The starting design was a 126-residue nanobody that sat with all three CDR loops against a patch of helices and loops on bacterial tRNA pseudouridine synthase A.

Target sequence: MRVKLTLEYDGSAYAGWQLQADQDSIQGRVESALSQIFGVAVRVGGAGRTDSGVHARGQVASALLPREFDPADLKRALNALLPPDIAVLAAEAAPQDFDPRRNARSRIYEYRVLNRESRSAFEFHYAWLVRGPLDLKAMRAAAGEFAGEHDFTAFRTLGSAEKTSRRRVLASDWQRAGEVLCYRVEANSFLRHMVRTMVAAMVDAGHGKIARGDIAALLASRDRAAAPAPAPACGLYLMEVRY

Starting nanobody: QVQLQESGGGLVQAGGSLRLSCAASGRISGIIAMGWYRQAPGKEREFVATITIAGGTKYADSVKGRFTISRDNAKNTVYLQMNSLKPEDTAVYYCAAGAVPEGGGGGRPFDRMTYWGQGTQVTVSS

Structure prediction before any mutation:
Amino acid sequence: MRVKLTLEYDGSAYAGWQLQADQDSIQGRVESALSQIFGVAVRVGGAGRTDSGVHARGQVASALLPREFDPADLKRALNALLPPDIAVLAAEAAPQDFDPRRNARSRIYEYRVLNRESRSAFEFHYAWLVRGPLDLKAMRAAAGEFAGEHDFTAFRTLGSAEKTSRRRVLASDWQRAGEVLCYRVEANSFLRHMVRTMVAAMVDAGHGKIARGDIAALLASRDRAAAPAPAPACGLYLMEVRY
Amino acid sequence: QVQLQESGGGLVQAGGSLRLSCAASGRISGIIAMGWYRQAPGKEREFVATITIAGGTKYADSVKGRFTISRDNAKNTVYLQMNSLKPEDTAVYYCAAGAVPEGGGGGRPFDRMTYWGQGTQVTVSS
Repeated sequence: MRVKLTLEYDGSAYAGWQLQADQDSIQGRVESALSQIFGVAVRVGGAGRTDSGVHARGQVASALLPREFDPADLKRALNALLPPDIAVLAAEAAPQDFDPRRNARSRIYEYRVLNRESRSAFEFHYAWLVRGPLDLKAMRAAAGEFAGEHDFTAFRTLGSAEKTSRRRVLASDWQRAGEVLCYRVEANSFLRHMVRTMVAAMVDAGHGKIARGDIAALLASRDRAAAPAPAPACGLYLMEVRY
Repeated sequence: QVQLQESGGGLVQAGGSLRLSCAASGRISGIIAMGWYRQAPGKEREFVATITIAGGTKYADSVKGRFTISRDNAKNTVYLQMNSLKPEDTAVYYCAAGAVPEGGGGGRPFDRMTYWGQGTQVTVSS
């Protein structure tokens, strides 16, 4: 029986989604819990690899179970075994050929910036502290330059395994709620560090360090060295995977 | 909230077999694992076997290959089939059940049994 799992996690204490030798990963915890429940090794595949310290509110994973099993009971058993910073929000039967990565039409990420002078005791692991005034109008203009289909070579990690850097951004915008600026982006898929590098560039625009049209110029340059270092992982959330 | 009723204990000769049963009743919807522990005179309680709601099993090394835990989901009952019994298996056998801790999960329910039965005596004579 194939199942689709919807997961929420605080990534602060983990070495990302991907299972790695001698590292505590979200995938490793989910596989260990499934394997205990069924008494045999059970593997999972995720819709997107989140880096160390990146969070999720709607990661999607798939597993082939060794037998038929009630998805409601599976959700309950997983939540009993998983650490409190990893939660199963939904479990449902899926087609046997369901592939959470390949079948996805788009992913939605959110990035949280805390704009104030003092660090936050509560947001330390959950938002990027950015000091000094940020020009939201400039940041929203910069976000608009990412919309559509572009070559994102300037915004990918050097030496990453992706075969192409072309991506289609369906939505890209900033909103403000008090001291928090929230970036929301939807695309068909994302390159490694892509959203975090985009956020860093837009924050530079918000500080007046780059001008209108400079995002378009960065995209056209295809020069990774011209783009800023990626924004911190702690502000990034995988919100949803659409099918 | 959960009551566990063991049965099937008794006296048996070495090399013999015995089958323990444990029926769960009450508020059982939160139980994800059930199992058996045992306590010999003058010793600490020790793990014997557990089974999950999906049939995943775990055994103590001292009973692997001789004991089999099984579950009847319709009756909310677990069984311990004990074969090739040894005098060292003499103990009070306790049924136990693991449930989700109040305030959320955060560990291995098999190590945190919430509910316990009164125990049943198993005596293996040489």

Nothing here was measured: the structures were predicted, and each effect on binding was a computational judgment of the modelled interface. Residues are numbered sequentially along each chain, not by an antibody scheme.

In CDR1, I32 rested on the target's A77 and A80, and in CDR3, P109 lay against target A80 and L81. CDR2 supplied the rest. Its T52 and G56 hydrogen-bonded to the backbone of target I37, its I53 leaned on target F69 and D73, and its A54 nestled against target I37, F38 and F69 while making a backbone hydrogen bond to R67.

The first variant, I53->M with G105->P, was predicted to be less able to bind the target. It placed a longer, more flexible side chain where I53 had met target F69 and D73, and stiffened CDR3 where G105 had skimmed the target between N79 and P84. No reliable pose emerged, and neither mutation could be blamed alone.

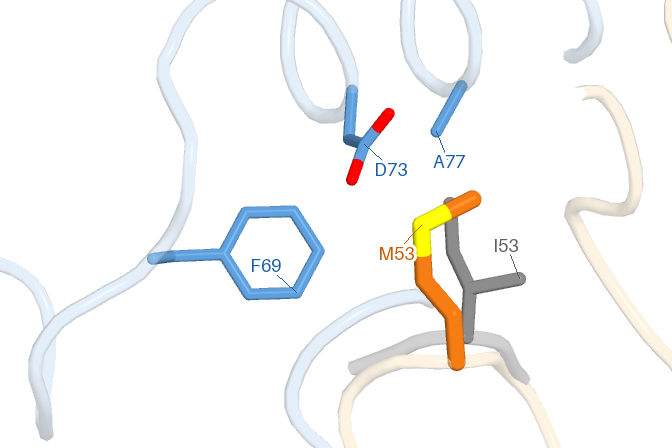
I53->M beside target F69, D73 and A77, with the old side chain gray, the new one orange and the target's residues blue. Throughout, dashed lines are the polar contacts of just the one model drawn; the text counts only contacts that most of the models share.

For T52->N with G56->I, the computed verdict was weaker binding. Both original residues had hydrogen-bonded to target I37, and threonine had also packed against it. Asparagine lacks threonine's methyl group and isoleucine adds bulk, so either might have spoiled the fit, but the new contacts were too uncertain to read.

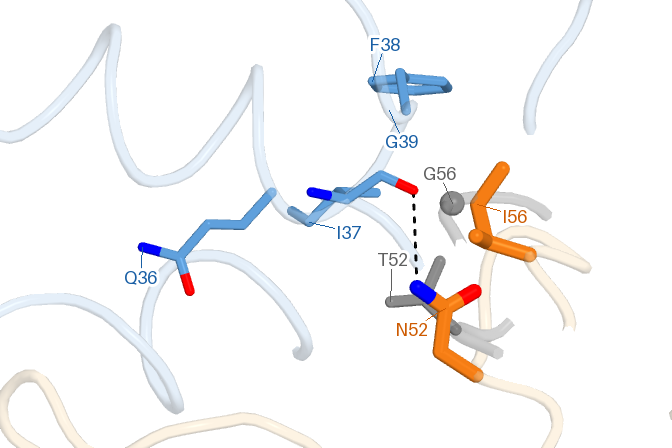
T52->N and G56->I near target Q36, I37, F38 and G39.

After G56->F alone, the nanobody was expected to hold the target more loosely than the starting design did. It could not be placed with confidence. Glycine had brought its backbone up to that of target I37, an approach that a large side chain probably hindered, whether by crowding or by restricting the turn of the loop.

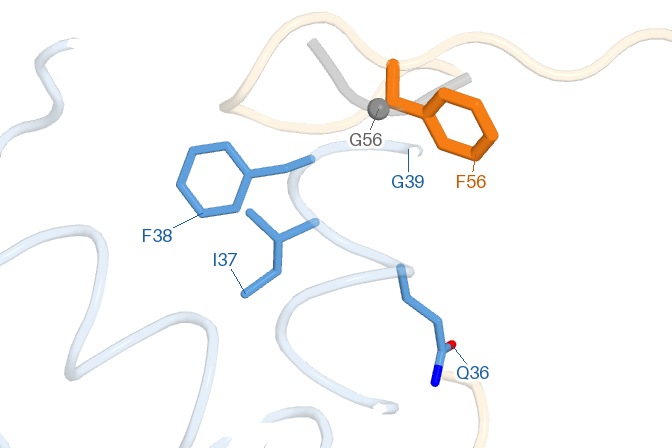
G56->F near target Q36, I37, F38 and G39.

Pairing I32->Y with G107->W probably loosened binding, according to the prediction. I32 had fitted against target A77 and A80, while G107 had grazed target A80, L81 and L82. Aromatic rings may have been too large for these spots, although no dependable pose was available to confirm it.

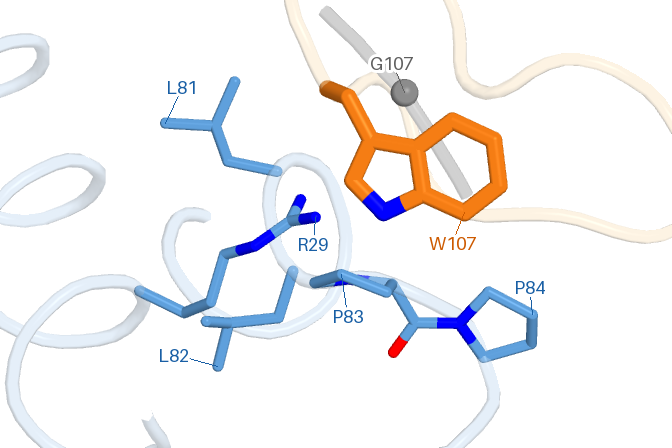
G107->W near the target's L81, L82, P83 and P84.

The variant combining S29->R and G56->I was predicted to bind less well. S29 in CDR1 had only brushed target R76, and where the arginine lay was unresolved. Bulk at binder position 56, next to target I37, could have been enough to explain the result, as with phenylalanine.

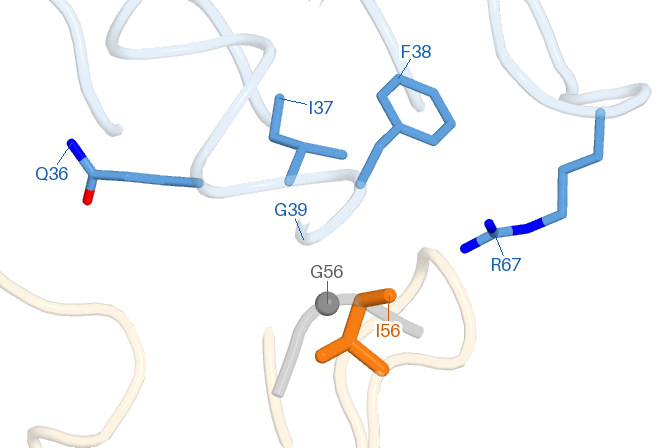
G56->I near target I37, F38, G39 and R67.

With G98->L and R108->L, both in CDR3, predicted binding improved. R108 had made only glancing contact with target L81, whereas L108 packed against target A80 and formed a backbone hydrogen bond with it. L98 just reached target L81, which P109 no longer covered. Leucine plausibly suited this nonpolar helix surface better than charged arginine, though the two mutations were not separated. Both were carried forward in the best design so far.

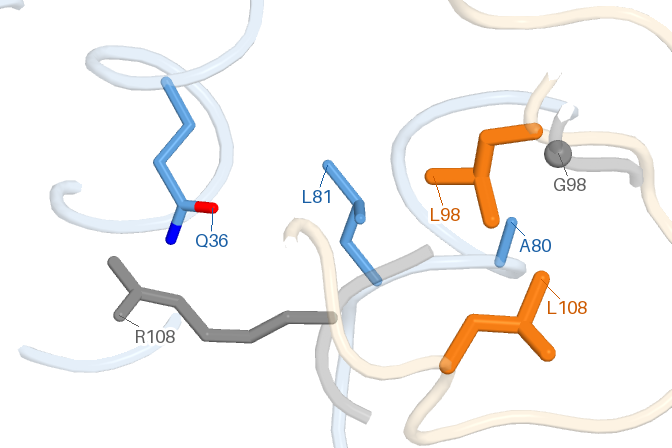
G98->L and R108->L near target Q36, A80 and L81.

After I53->R and G107->A, the modelled hold was far looser than in the best design so far. In that design, G107 made backbone hydrogen bonds to target A80 and L82. The variant had no trustworthy pose; alanine may have disturbed those bonds, or arginine's charge may have sat poorly against target F69 despite the nearby acidic D73.

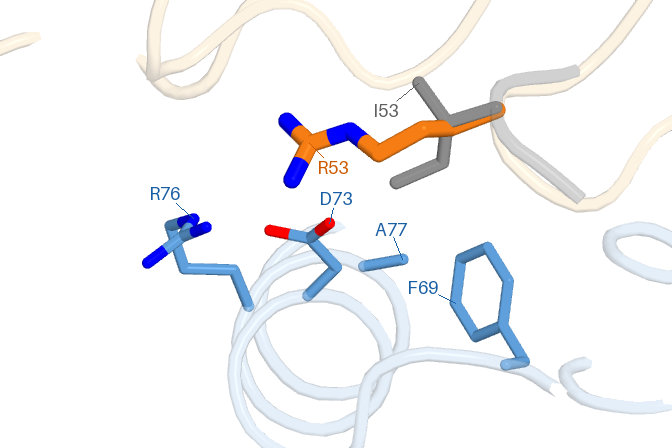
I53->R laid onto the earlier design's pose, near target F69, D73, R76 and A77.

The pair I32->V and G55->D was computed to be about level with the best design so far. The smaller valine kept the packing on target A77 and A80 and exchanged L81 for R76, so a branched aliphatic side chain seemed sufficient. D55, like the glycine before it, only skirted target I37 and R67. Neither mutation was kept.

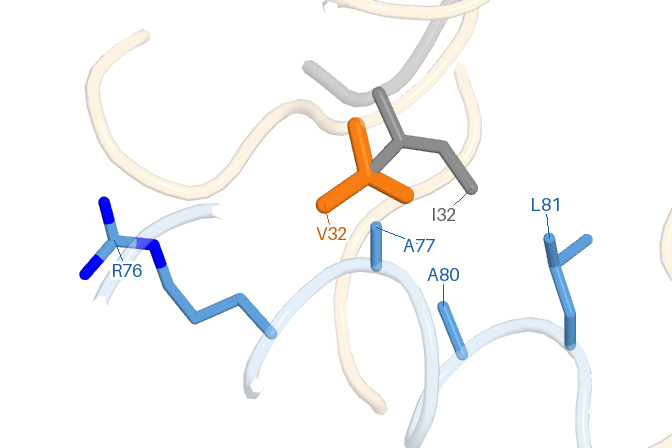
I32->V near target R76, A77, A80 and L81.

The I53->F and L108->G variant was predicted to be far less able to bind. Glycine removed the side chain that had covered target A80 and made the backbone more flexible, while phenylalanine put a rigid ring where isoleucine had met target F69 and D73. With the pose uncertain, either could have been responsible.

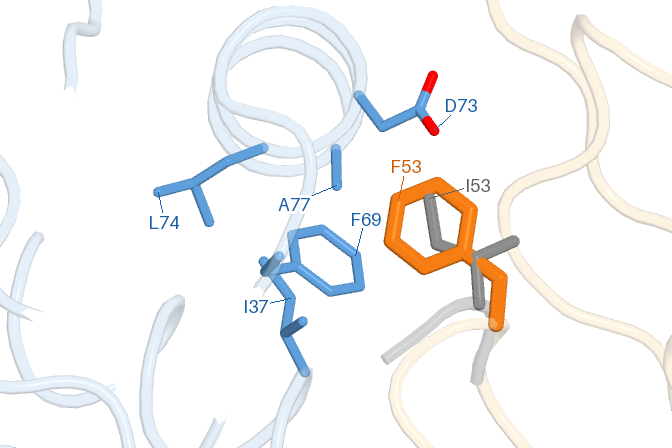
I53->F near target I37, F69, D73, L74 and A77.

For I53->L with G107->P, the computed verdict was much weaker binding. Proline has no amide hydrogen and a constrained backbone, so it may have broken the pairing of G107 with target A80 and L82. Leucine was a milder change beside target F69, but it was not tried alone, and the variant's placement remained unclear.

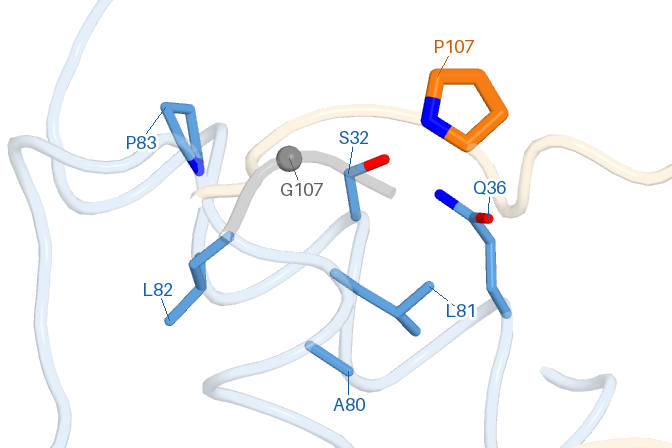
G107->P laid onto the earlier design's pose, near target Q36, A80, L81, L82 and P83.

After G105->M and R112->K, the nanobody was expected to hold on more tightly than the best design so far. G105 had lightly touched target N79 and A80; methionine reached target P84, whose ring offers a nonpolar surface. Binder position 112 made no lasting contact before or after, and I53 lost its contact with target D73. The added packing was a plausible but unisolated cause, and both mutations were retained.

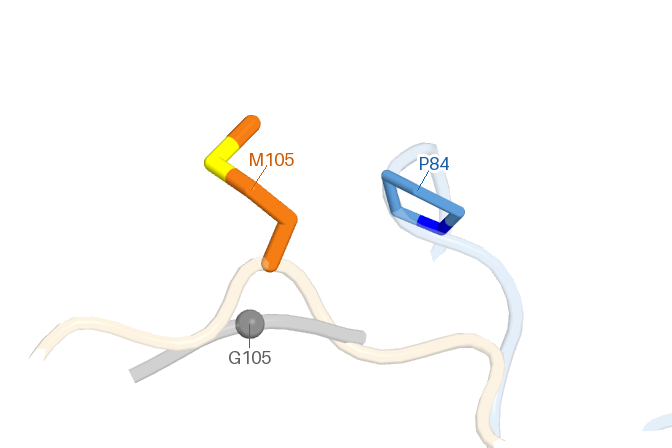
G105->M beside target P84.

Combining G107->V with L108->E gave a far looser predicted interface. Valine packed on target A80, but the backbone bonds from that position to A80 and L82 disappeared. Glutamate lost leucine's hydrogen bond and nearly all its contact with target A80. Binder G56 regained its bond to target I37, which had lapsed along the way, but this apparently could not offset the losses in CDR3.

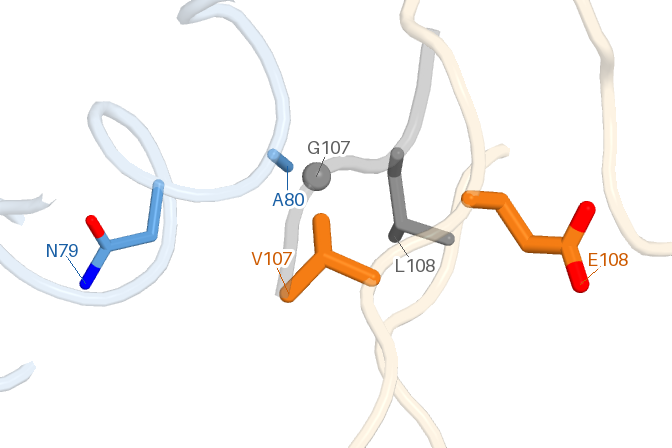
G107->V and L108->E near target N79 and A80, with the old binder laid onto the new pose.

The single mutation P109->T was predicted to leave the nanobody better able to bind. By this stage the proline had no persistent contact with the target, and threonine made none either, so the contacts did not explain the gain. Removing proline's constraint may have helped the neighbouring CDR3 residues settle. T109 was carried forward.

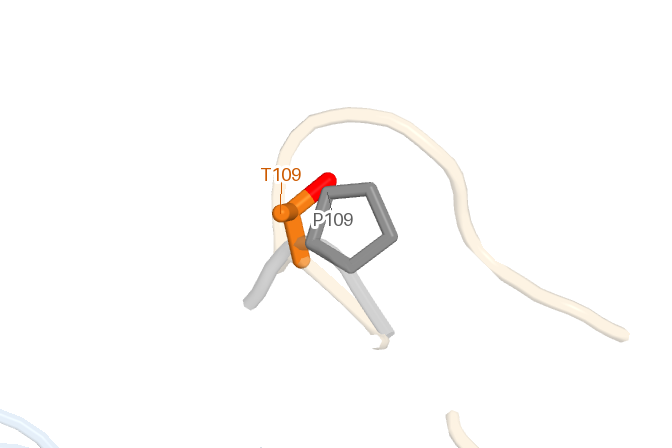
P109->T, with no target residue close enough to be drawn.

With V100->I and G107->E, computed binding worsened. Isoleucine rested on target A80 as valine had, and glutamate kept the backbone bonds to target A80 and L82 while adding packing on P83 and P84. The contacts thus offered no clear explanation. A charge beside nonpolar prolines may have been costly, as may the extra bulk at binder position 100.

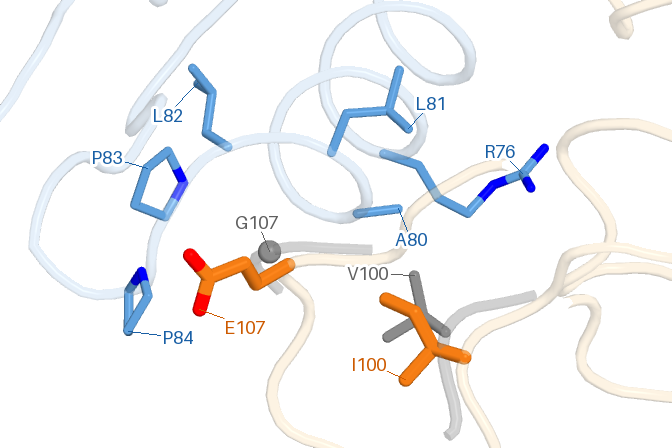
V100->I and G107->E near target A80, L82, P83 and P84.

The best design overall carried G98->L, G105->M, R108->L, P109->T and R112->K. Its interface was modelled with confidence, and it was predicted to bind far better than the starting design.

Final nanobody: QVQLQESGGGLVQAGGSLRLSCAASGRISGIIAMGWYRQAPGKEREFVATITIAGGTKYADSVKGRFTISRDNAKNTVYLQMNSLKPEDTAVYYCAALAVPEGGMGGLTFDKMTYWGQGTQVTVSS

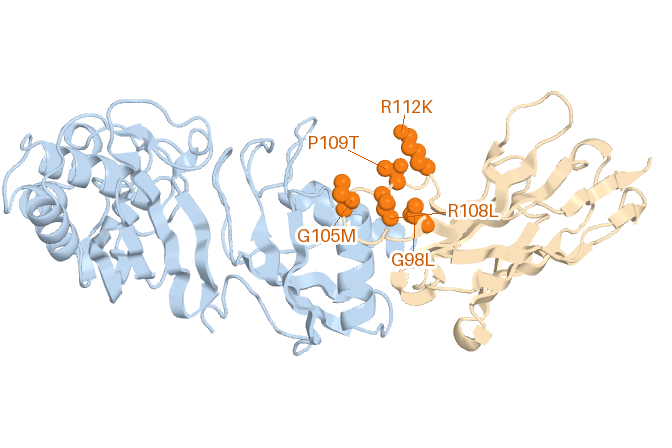
The whole final complex, with the target pale blue, the binder pale orange and the side chains that differ from the start as orange spheres.

Against this target, the predictions favored close backbone pairing surrounded by mostly nonpolar packing. Target A80 was the centre: binder G107 hydrogen-bonded to its backbone and that of L82, L108 both bonded to and covered it, and V100 and a branched aliphatic residue at position 32 packed around it. CDR2 held the patch formed by target I37, F38 and F69 through the compact T52, I53 and A54. At the edges, the backbone of binder S29 bonded to target R76, and binder F110 lay on target Q36.

The predicted gains all came from CDR3, where only threonine at position 109 was shown to help on its own. The predictions argued against bulk at binder position 56. They also favored keeping I53, G107 and L108 and avoiding an aromatic ring at position 32, although those positions were only ever changed alongside another.